# Mutating an antibody Fv against a T9SS type A sorting domain

An aspartate sits in a loop of the target, followed directly by an arginine and a lysine, and the starting antibody's heavy chain meets this charged stretch. The target is a T9SS type A sorting domain-containing protein from the Bacteroidota/Chlorobiota group. Every structure and effect on binding described here comes from computation, not experiment.

Target sequence: MHSPTSAKREAPWTAPEVAEVVVAPNPTNGKTIIRCTAVAVPEAVVDIVDLQGNIVATQRGVTTADKTLEVEFNASDVAAGTYHYRVSADRKQLATGSFTVIK

Starting Fv: VH: EVKLHQSGAELVNPGASVKISCKAPGYTFIYLNMEWVKQRPGHGLEWIGEIDPGNGETNYNEKFKDKATFTADTSSNTAYMQLSSLTSDDSAVYYCAKFSSAYWGQGTTVTVSS VL: DIELTQSPSSMYASLGERVTITCKASQDVRKMLNWFQQKPGKSPKTLIYHADFLMDGVPSRFSGSGSGQDYSLIISSLEFEDMGIYYCLQYYSIPLTFGGGTKLELK

Predicted starting complex, target first:
Amino acid sequence: MHSPTSAKREAPWTAPEVAEVVVAPNPTNGKTIIRCTAVAVPEAVVDIVDLQGNIVATQRGVTTADKTLEVEFNASDVAAGTYHYRVSADRKQLATGSFTVIK
Amino acid sequence: EVKLHQSGAELVNPGASVKISCKAPGYTFIYLNMEWVKQRPGHGLEWIGEIDPGNGETNYNEKFKDKATFTADTSSNTAYMQLSSLTSDDSAVYYCAKFSSAYWGQGTTVTVSS
Amino acid sequence: DIELTQSPSSMYASLGERVTITCKASQDVRKMLNWFQQKPGKSPKTLIYHADFLMDGVPSRFSGSGSGQDYSLIISSLEFEDMGIYYCLQYYSIPLTFGGGTKLELK
């Protein structure tokens, strides 16, 4: 039996990049806020991705002193449906999730 | 604002080694790769490689794989690049950078005397 | 390896002129492309990161655009202090690579 870490003898440091991401309003028909807490990096990029994998928007977030990062997305310009957000710094993904655009 | 501070200029003999340091603010050190870059007149900019200070993983440009060695010390928020077996071709300005956050060190000039 | 081809390699421009510098990647770099300026004897100064995000403290006359393989740096109205060499850099995949630079000189 091999543990989940047998290919990685030291548990890789995957410390929480963000503690929680909330998208509100969700669903949204217009502006929505993607809010990340416990953010350890000074800034990050948030991509909004459709189900085909296309990046439909990119926003830069700057982390405040209380370790919060917020970006705004205006859903008026995209079709209704399910979208993913992807929060990254460097070539490292910090968080991902989904939200719904309605019309 | 993140600022990267590098160790001072080095004048060294051929065949020697040098170790260049790059200190970063603590809250960004372990979460972002440290990149190392060489600049010489007439040769443009060359990526030497990178280290993930959080887990110690390294990626080297194949051109520099036998020349450079990266380490990081999380207790001091300092990354290091050691250059070995120095020749005149190693005379250059060396930068550390955190590209995903767009920060560059001030540069470290290494001069290999002949 | 991803090649970055900058155009032009050098150019002359007049004060107040709109300047456009391009960087073409040999494959999609997903906007993971920075622009930086370097003056003789100085360390690089990042102007634009992630294709189009203006660094704090960089004059608003600088902007970046592009996606996929095609990226541009734009100076809307050239100023004297804008002379120097401009580079693009992709950080999408290893090895990380730089453009060859664009030397911007006063006409």
């Amino acid at each position: 039996m091999h543990s989940p870490t047998s290919a990685k003898r030291e548990a890789p440091w995957t410390a929480p990049e963000v503690a929680e991401v909330v998208v509100a309003p969700n669903p949204t028909n217009g502006k929505t806020i993607i809010r990340c807490t416990a953010v350890a990096v000074p800034e990050a990029v948030v991509d909004i991705v459709d189900l085909q994998g296309n990046i439909v928007a990119t926003q830069r977030g700057v982390t405040t002193a209380d370790k919060t990062l917020e970006v705004e997305f205006n859903a008026s310009d995209v079709a209704a449906g399910t979208y993913h957000y992807r929060v990254s710094a460097d070539r490292k993904q910090l968080a991902t999730g989904s939200f719904t655009v309605i019309k | 604002e993140v600022k990267l501070h590098q160790s001072g200029a080095e004048l060294v003999n051929p065949g020697a080694s040098v170790k260049i340091s790059c200190k970063a603010p603590g809250y960004t050190f372990i979460y972002l790769n440290m990149e190392w870059v060489k600049q010489r007149p007439g040769h443009g900019l060359e990526w030497i490689g990178e280290i993930d200070p959080g887990n110690g993983e390294t990626n080297y440009n194949e051109k520099f794989k036998d020349k450079a060695t990266f380490t990081a010390d999380t207790s001091s928020n300092t990354a290091y690049m050691q250059l070995s077996s120095l020749t005149s071709d190693d005379s250059a300005v060396y930068y550390c950078a955190k590209f995903s956050s767009a920060y560059w060190g001030q540069g470290t000039t290494v001069t290999v005397s002949s | 390896d991803i090649e970055l081809t900058q155009s032009p390699s050098s150019m002359y421009a007049s004060l107040g002129e709109r300047v456009t510098i391009t960087c073409k990647a040999s494959q999609d770099v997903r906007k993971m492309l920075n622009w930086f300026q370097q003056k003789p004897g100085k360390s690089p100064k990042t102007l634009i990161y992630h294709a189009d995000f203006l660094m704090d403290g960089v004059p608003s006359r600088f902007s970046g655009s592009g996606s996929g393989q095609d990226y541009s740096l734009i100076i809307s109205s050239l100023e004297f202090e804008d002379m120097g060499i401009y580079y693009c850099l992709q950080y999408y995949s290893i090895p990380l690579t730089f453009g060859g630079g664009t030397k911007l000189e006063l006409k």

Numbering runs sequentially along each chain rather than by an antibody scheme, making that aspartate target D90. Each trial is built on and compared with the reference, the best design so far.

## Trial 1: heavy-chain F99Y

Q: Heavy-chain F99, in CDR-H3, has no lasting contact with the target. What does adding a hydroxyl do?

A: It gives a better predicted binder, which becomes the reference. Y99 lies against target E43, A89 and D90, and heavy-chain Y103 gains a hydrogen bond to E43. Tyrosine's polar tip probably suits this acidic neighbourhood while its ring supplies packing.

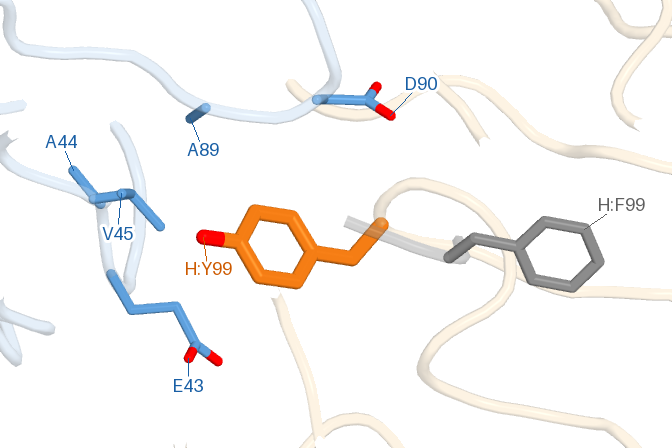
Heavy-chain F99Y, with the old side chain gray, the new one orange, and target residues including E43, A89 and D90 blue. The close-ups each come from a single predicted structure, whose polar contacts are dashed; a bond that most other predictions lack is treated as absent in the text.

## Trial 2: heavy-chain Y31T

Q: Heavy-chain Y31, in CDR-H1, rests on target A40. How does threonine fare there?

A: The mutation is predicted to be damaging, so Y31 stays. The complex cannot be modelled reliably, though threonine may simply be too short to replace the ring.

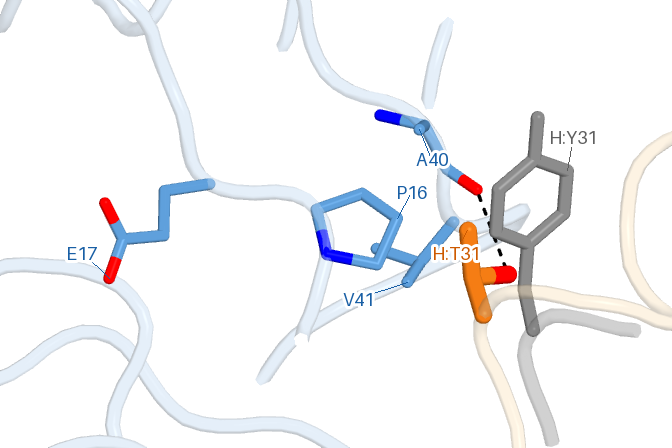
Heavy-chain Y31T with target P16, E17, A40 and V41.

## Trial 3: light-chain Y49N

Q: Light-chain Y49, a framework residue, covers V45 on a target strand. What happens with asparagine?

A: This is a poorer predicted binder and is set aside. N49 only grazes target E43 and R60. Light-chain F53 loses V45, and light-chain D56 loses its salt bridge to R60. New bonds to target R91 apparently cannot compensate for uncovering the hydrophobic valine.

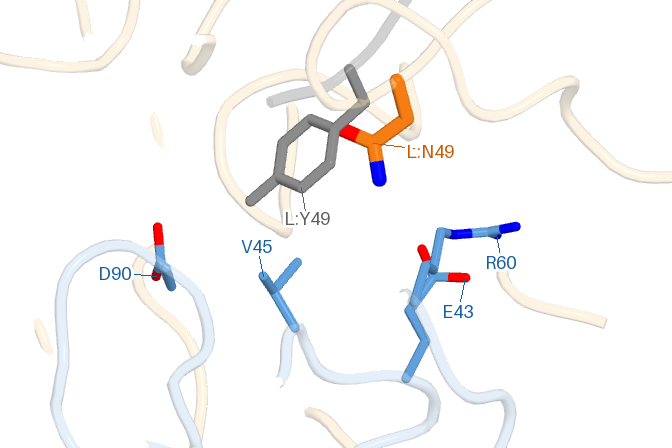
Light-chain Y49N with target E43, V45, R60 and D90.

## Trial 4: light-chain F53I

Q: Light-chain F53, in CDR-L2, spreads over target V45, T58, Q59 and R60. What follows from isoleucine?

A: The swap is predicted to be advantageous and is carried forward. I53 keeps V45, T58 and R60, while light-chain K31 gains a hydrogen bond to T58. A smaller hydrophobic side chain may let neighbouring residues settle closer.

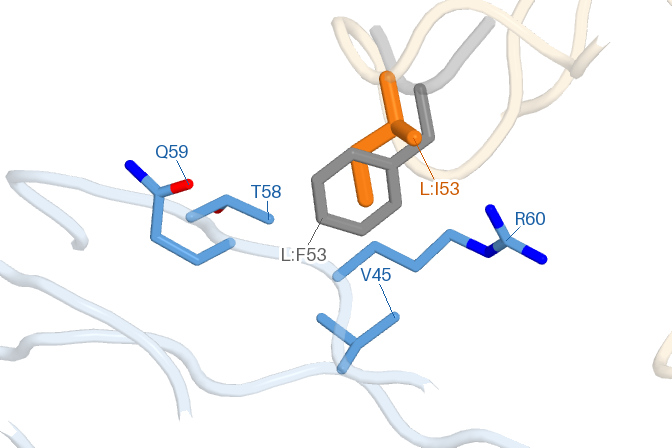
Light-chain F53I with target V45, T58, Q59 and R60.

## Trial 5: heavy-chain Y99I

Q: Heavy-chain Y99 leans on target E43 and A89. How does isoleucine do in place of this ring?

A: It yields a far poorer predicted binder, and the reference stands. I99 makes no stable target contact, and the salt bridge from light-chain D56 to target R60 disappears. Isoleucine probably lacks both the reach and the polarity needed.

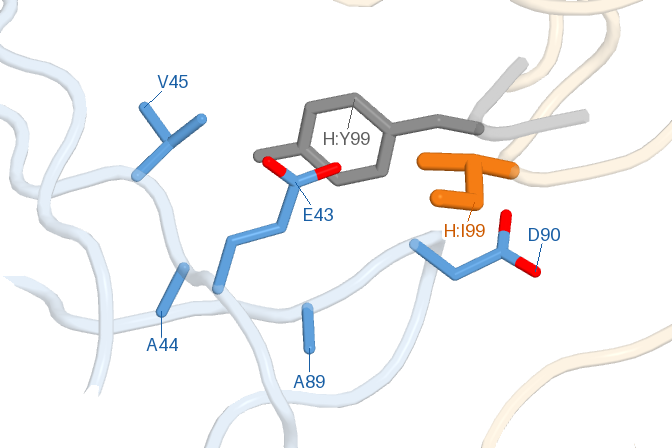
Heavy-chain Y99I with target E43, A89 and D90.

## Trial 6: heavy-chain Y99F

Q: What if heavy-chain Y99, still against target E43 and A89, returns to phenylalanine?

A: The reversal is predicted to be severely damaging and is dropped. F99 has no steady hold on the target. Heavy-chain S100 loses its backbone hydrogen bond to target D90, and light-chain D56 its salt bridge to target R60. The hydroxyl seems to seat the ring, with effects across the interface.

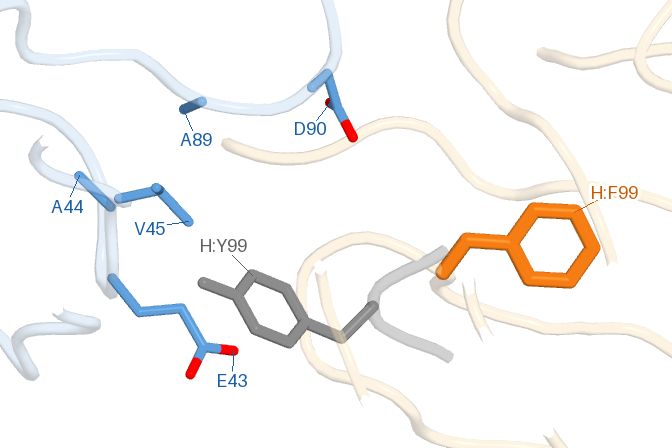
Heavy-chain Y99F with target E43, A89 and D90.

## Trial 7: heavy-chain L32Y and light-chain R30Q/Y92H

Q: Heavy-chain L32 (CDR-H1) touches target P42, light-chain R30 (CDR-L1) sits near the like-charged target R86, and light-chain Y92 (CDR-L3) skims target R91. What do tyrosine, glutamine and histidine bring, respectively?

A: Together they make a better predicted binder, the new reference. Y32 contacts target V41, P42, A89 and D90 and hydrogen-bonds to the E43 backbone. Q30 brushes target I55 and R86, and H92 remains marginal. Broader packing and reduced repulsion are both plausible causes, but no mutation is tested alone.

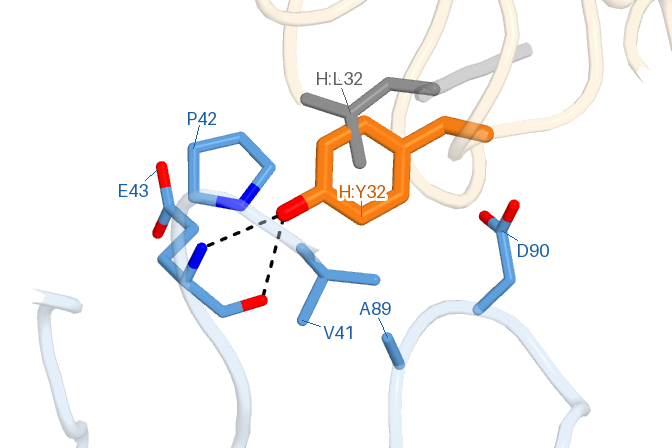
Heavy-chain L32Y with target V41, P42, E43, A89 and D90.

## Trial 8: heavy-chain Y31H and light-chain D52E/Y91L

Q: Heavy-chain Y31 lies along target A40, V41 and P42. Light-chain D52 (CDR-L2) just reaches target T58, and light-chain Y91 (CDR-L3) grazes target D90 and R91. What comes of histidine, glutamate and leucine in their places?

A: The result is a much poorer predicted binder and is not kept. Its placement on the target is uncertain. Losing either tyrosine could matter, but the blame cannot be divided.

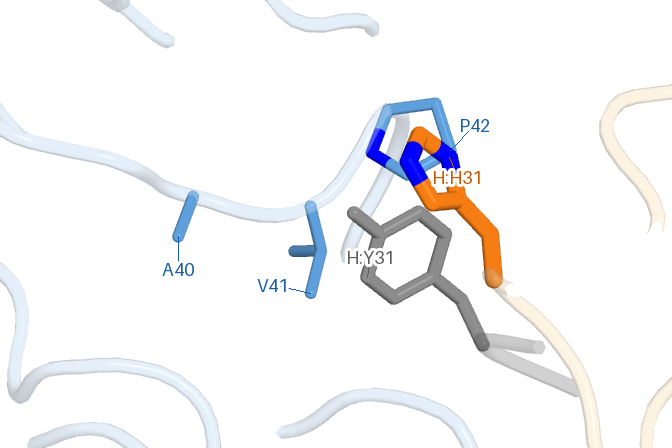
Heavy-chain Y31H with target A40, V41 and P42.

## Trial 9: heavy-chain A102K

Q: Heavy-chain A102, in CDR-H3, has no consistent target partner. What does a long, positive lysine do?

A: It is predicted to be tolerated, with about the same outcome, so the reference keeps alanine. K102 forms a salt bridge with target E43. The cost of desolvating and ordering a flexible lysine may cancel that gain.

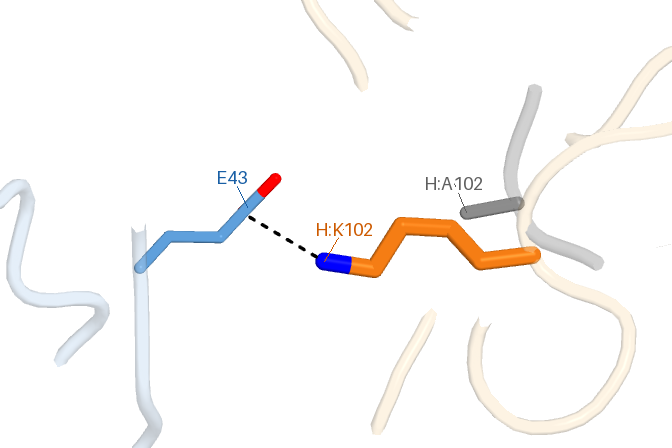
Heavy-chain A102K with target E43.

## Trial 10: heavy-chain Y99D and light-chain K31Y/I94W

Q: Heavy-chain Y99 meets target E43 and A89. Light-chain K31 (CDR-L1) lies on target I55 and hydrogen-bonds to T58, while light-chain I94 (CDR-L3) brushes target R91. How do aspartate, tyrosine and tryptophan fare?

A: The set is predicted to be strongly damaging and is discarded. No trustworthy pose emerges. D99 would put negative charge near target E43 and D90, though the lost lysine or the bulky tryptophan could also contribute.

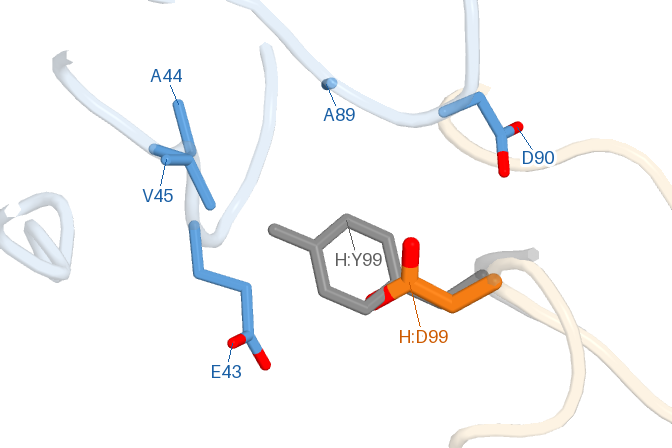
Heavy-chain Y99D, laid onto the earlier design's pose, with target E43, A89 and D90.

## Trial 11: heavy-chain N33D and light-chain Y91P/I94R

Q: Heavy-chain N33 (CDR-H1) hydrogen-bonds through its backbone to target D90. Light-chain Y91 lightly touches target D90 and R91, and light-chain I94 skims R91. What about aspartate, proline and arginine?

A: A far poorer predicted binder results, leaving the reference unchanged. Without a dependable model of the complex, the reasons are guesses: D33 could repel target D90, R94 could repel target R91, and proline could distort CDR-L3.

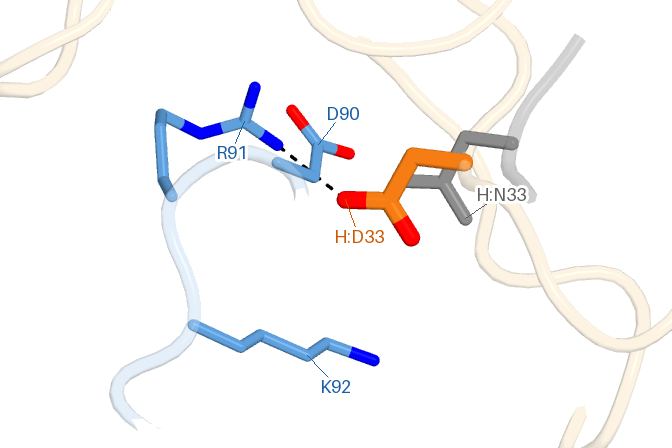
Heavy-chain N33D with target D90, R91 and K92.

## Trial 12: heavy-chain T28I and light-chain S93D

Q: Heavy-chain T28 (CDR-H1) is at the fringe of target P42, and light-chain S93 (CDR-L3) at the fringe of target R91. What do isoleucine and aspartate change?

A: The pair is predicted to be advantageous and joins the reference. Both residues stay peripheral, but the pose shifts and light-chain Q30 gains a hydrogen bond to target R86. D93 may attract R91 from a distance, though the mutated residues' own contacts do not explain the gain.

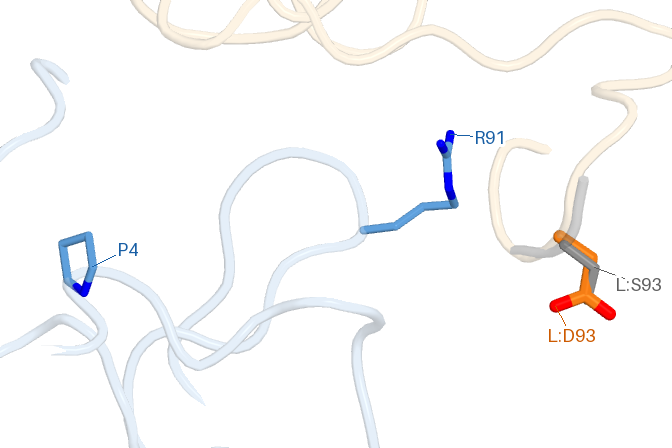
Light-chain S93D with target P4 and R91.

## Trial 13: light-chain I94D

Q: Light-chain I94 also makes only glancing contact with target R91. What does aspartate do here?

A: It produces a much poorer predicted binder, so I94 stays. D94 forms a salt bridge with R91, but the pose moves, heavy-chain E35 comes close to the like-charged target D90, and light-chain Q30 loses its bond to target R86. The new ion pair may pull the Fv into a less favorable position.

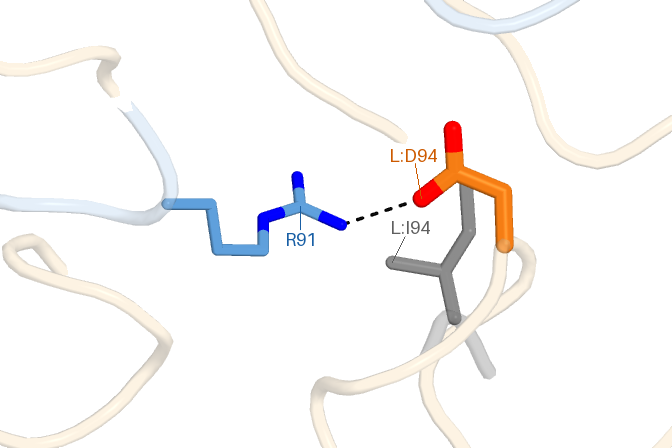
Light-chain I94D with target R91.

## Trial 14: heavy-chain Y32L and light-chain Q30R/D93S

Q: Heavy-chain Y32 contacts target V41, P42, A89, D90 and the E43 backbone. Light-chain Q30 bonds to target R86, and light-chain D93 grazes target R91. What if all three revert to their starting residues?

A: That is predicted to be damaging, and the reference holds. L32 makes only faint contacts, R30 again faces the positive R86, and S93 stays peripheral. Heavy-chain E35 also nears target D90. Lost packing and added repulsion probably contribute, in unknown shares.

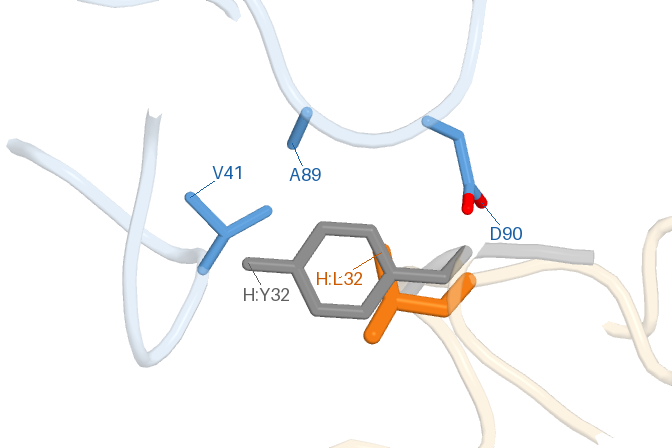
Heavy-chain Y32L, with the old binder laid onto the new pose, beside target V41, A89 and D90.

## Trial 15: heavy-chain Y99N

Q: Heavy-chain Y99 rests against target E43. How does a small, neutral, polar asparagine compare?

A: The variant is a far poorer predicted binder and is not adopted. N99 scarcely reaches target D90, heavy-chain Y32 loses target V41, and light-chain Q30 loses its bond to target R86. Given the other replacements, this position seems to need ring and hydroxyl together.

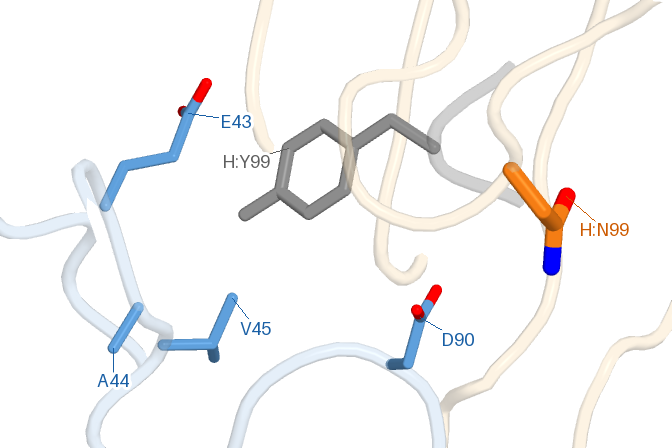
Heavy-chain Y99N with target E43, A44, V45 and D90.

## Trial 16: heavy-chain S100W

Q: Heavy-chain S100, in CDR-H3, hydrogen-bonds to target D90 through both backbone and side chain. What is the effect of tryptophan?

A: It is predicted to be highly damaging, so serine remains. W100 presses against D90 and bonds to its backbone instead. Heavy-chain Y32 loses target V41, and light-chain Y49 loses target V45. The bulky ring probably disrupts the grip on the carboxylate and pushes nearby contacts apart.

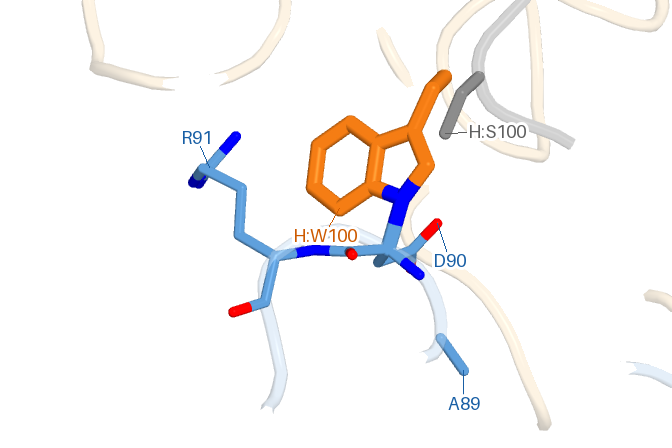
Heavy-chain S100W with target A89, D90 and R91.

## Heavy-chain T28I/L32Y/F99Y and light-chain R30Q/F53I/Y92H/S93D

The best design overall is the reference from trial 12. It is a far better predicted binder than the start, with a confidently modelled interface.

Final Fv: VH: EVKLHQSGAELVNPGASVKISCKAPGYIFIYYNMEWVKQRPGHGLEWIGEIDPGNGETNYNEKFKDKATFTADTSSNTAYMQLSSLTSDDSAVYYCAKYSSAYWGQGTTVTVSS VL: DIELTQSPSSMYASLGERVTITCKASQDVQKMLNWFQQKPGKSPKTLIYHADILMDGVPSRFSGSGSGQDYSLIISSLEFEDMGIYYCLQYHDIPLTFGGGTKLELK

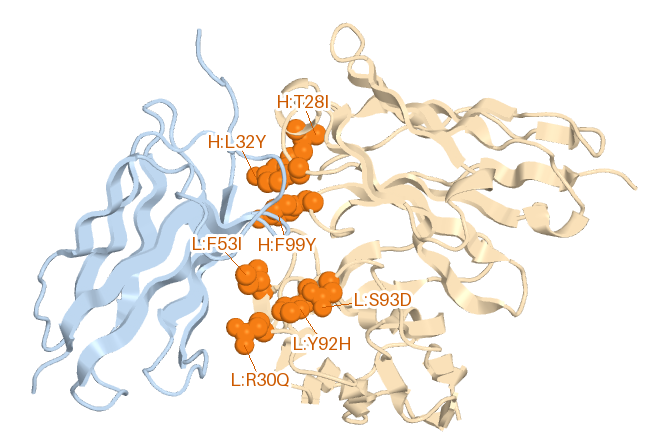
The whole final complex, with the target pale blue, the binder pale orange, and side chains that differ from the start as orange spheres.

## What this target wants from a binder

The predictions favor a close polar grip on target D90, supplied by a small heavy-chain S100 and the backbone of heavy-chain N33. Beside it, heavy-chain E50 and D52 form salt bridges with target R91 and K92, though neither is varied here.

Tyrosines are favored along target A40 to E43. The evidence is strongest for heavy-chain Y99, where phenylalanine, isoleucine and asparagine each fall far short. Heavy-chain Y31 outperforms threonine, while support for heavy-chain Y32 comes only from combined mutations.

On the target's strands, the predictions favor aromatic light-chain Y49 over V45 and compact, hydrophobic light-chain I53 against T58 and R60. Light-chain K31, H50 and D56 add polar bonds to target T58, D47 and R60, respectively. Neutral light-chain Q30 appears to suit target R86, although it is never tested alone.

The predictions argue against bulk at heavy-chain 100, shrinking the contacting tyrosines, and like charges near target D90 or R86. An added salt bridge is not enough in itself: heavy-chain K102 leaves predicted binding about unchanged, and light-chain D94 makes it far worse.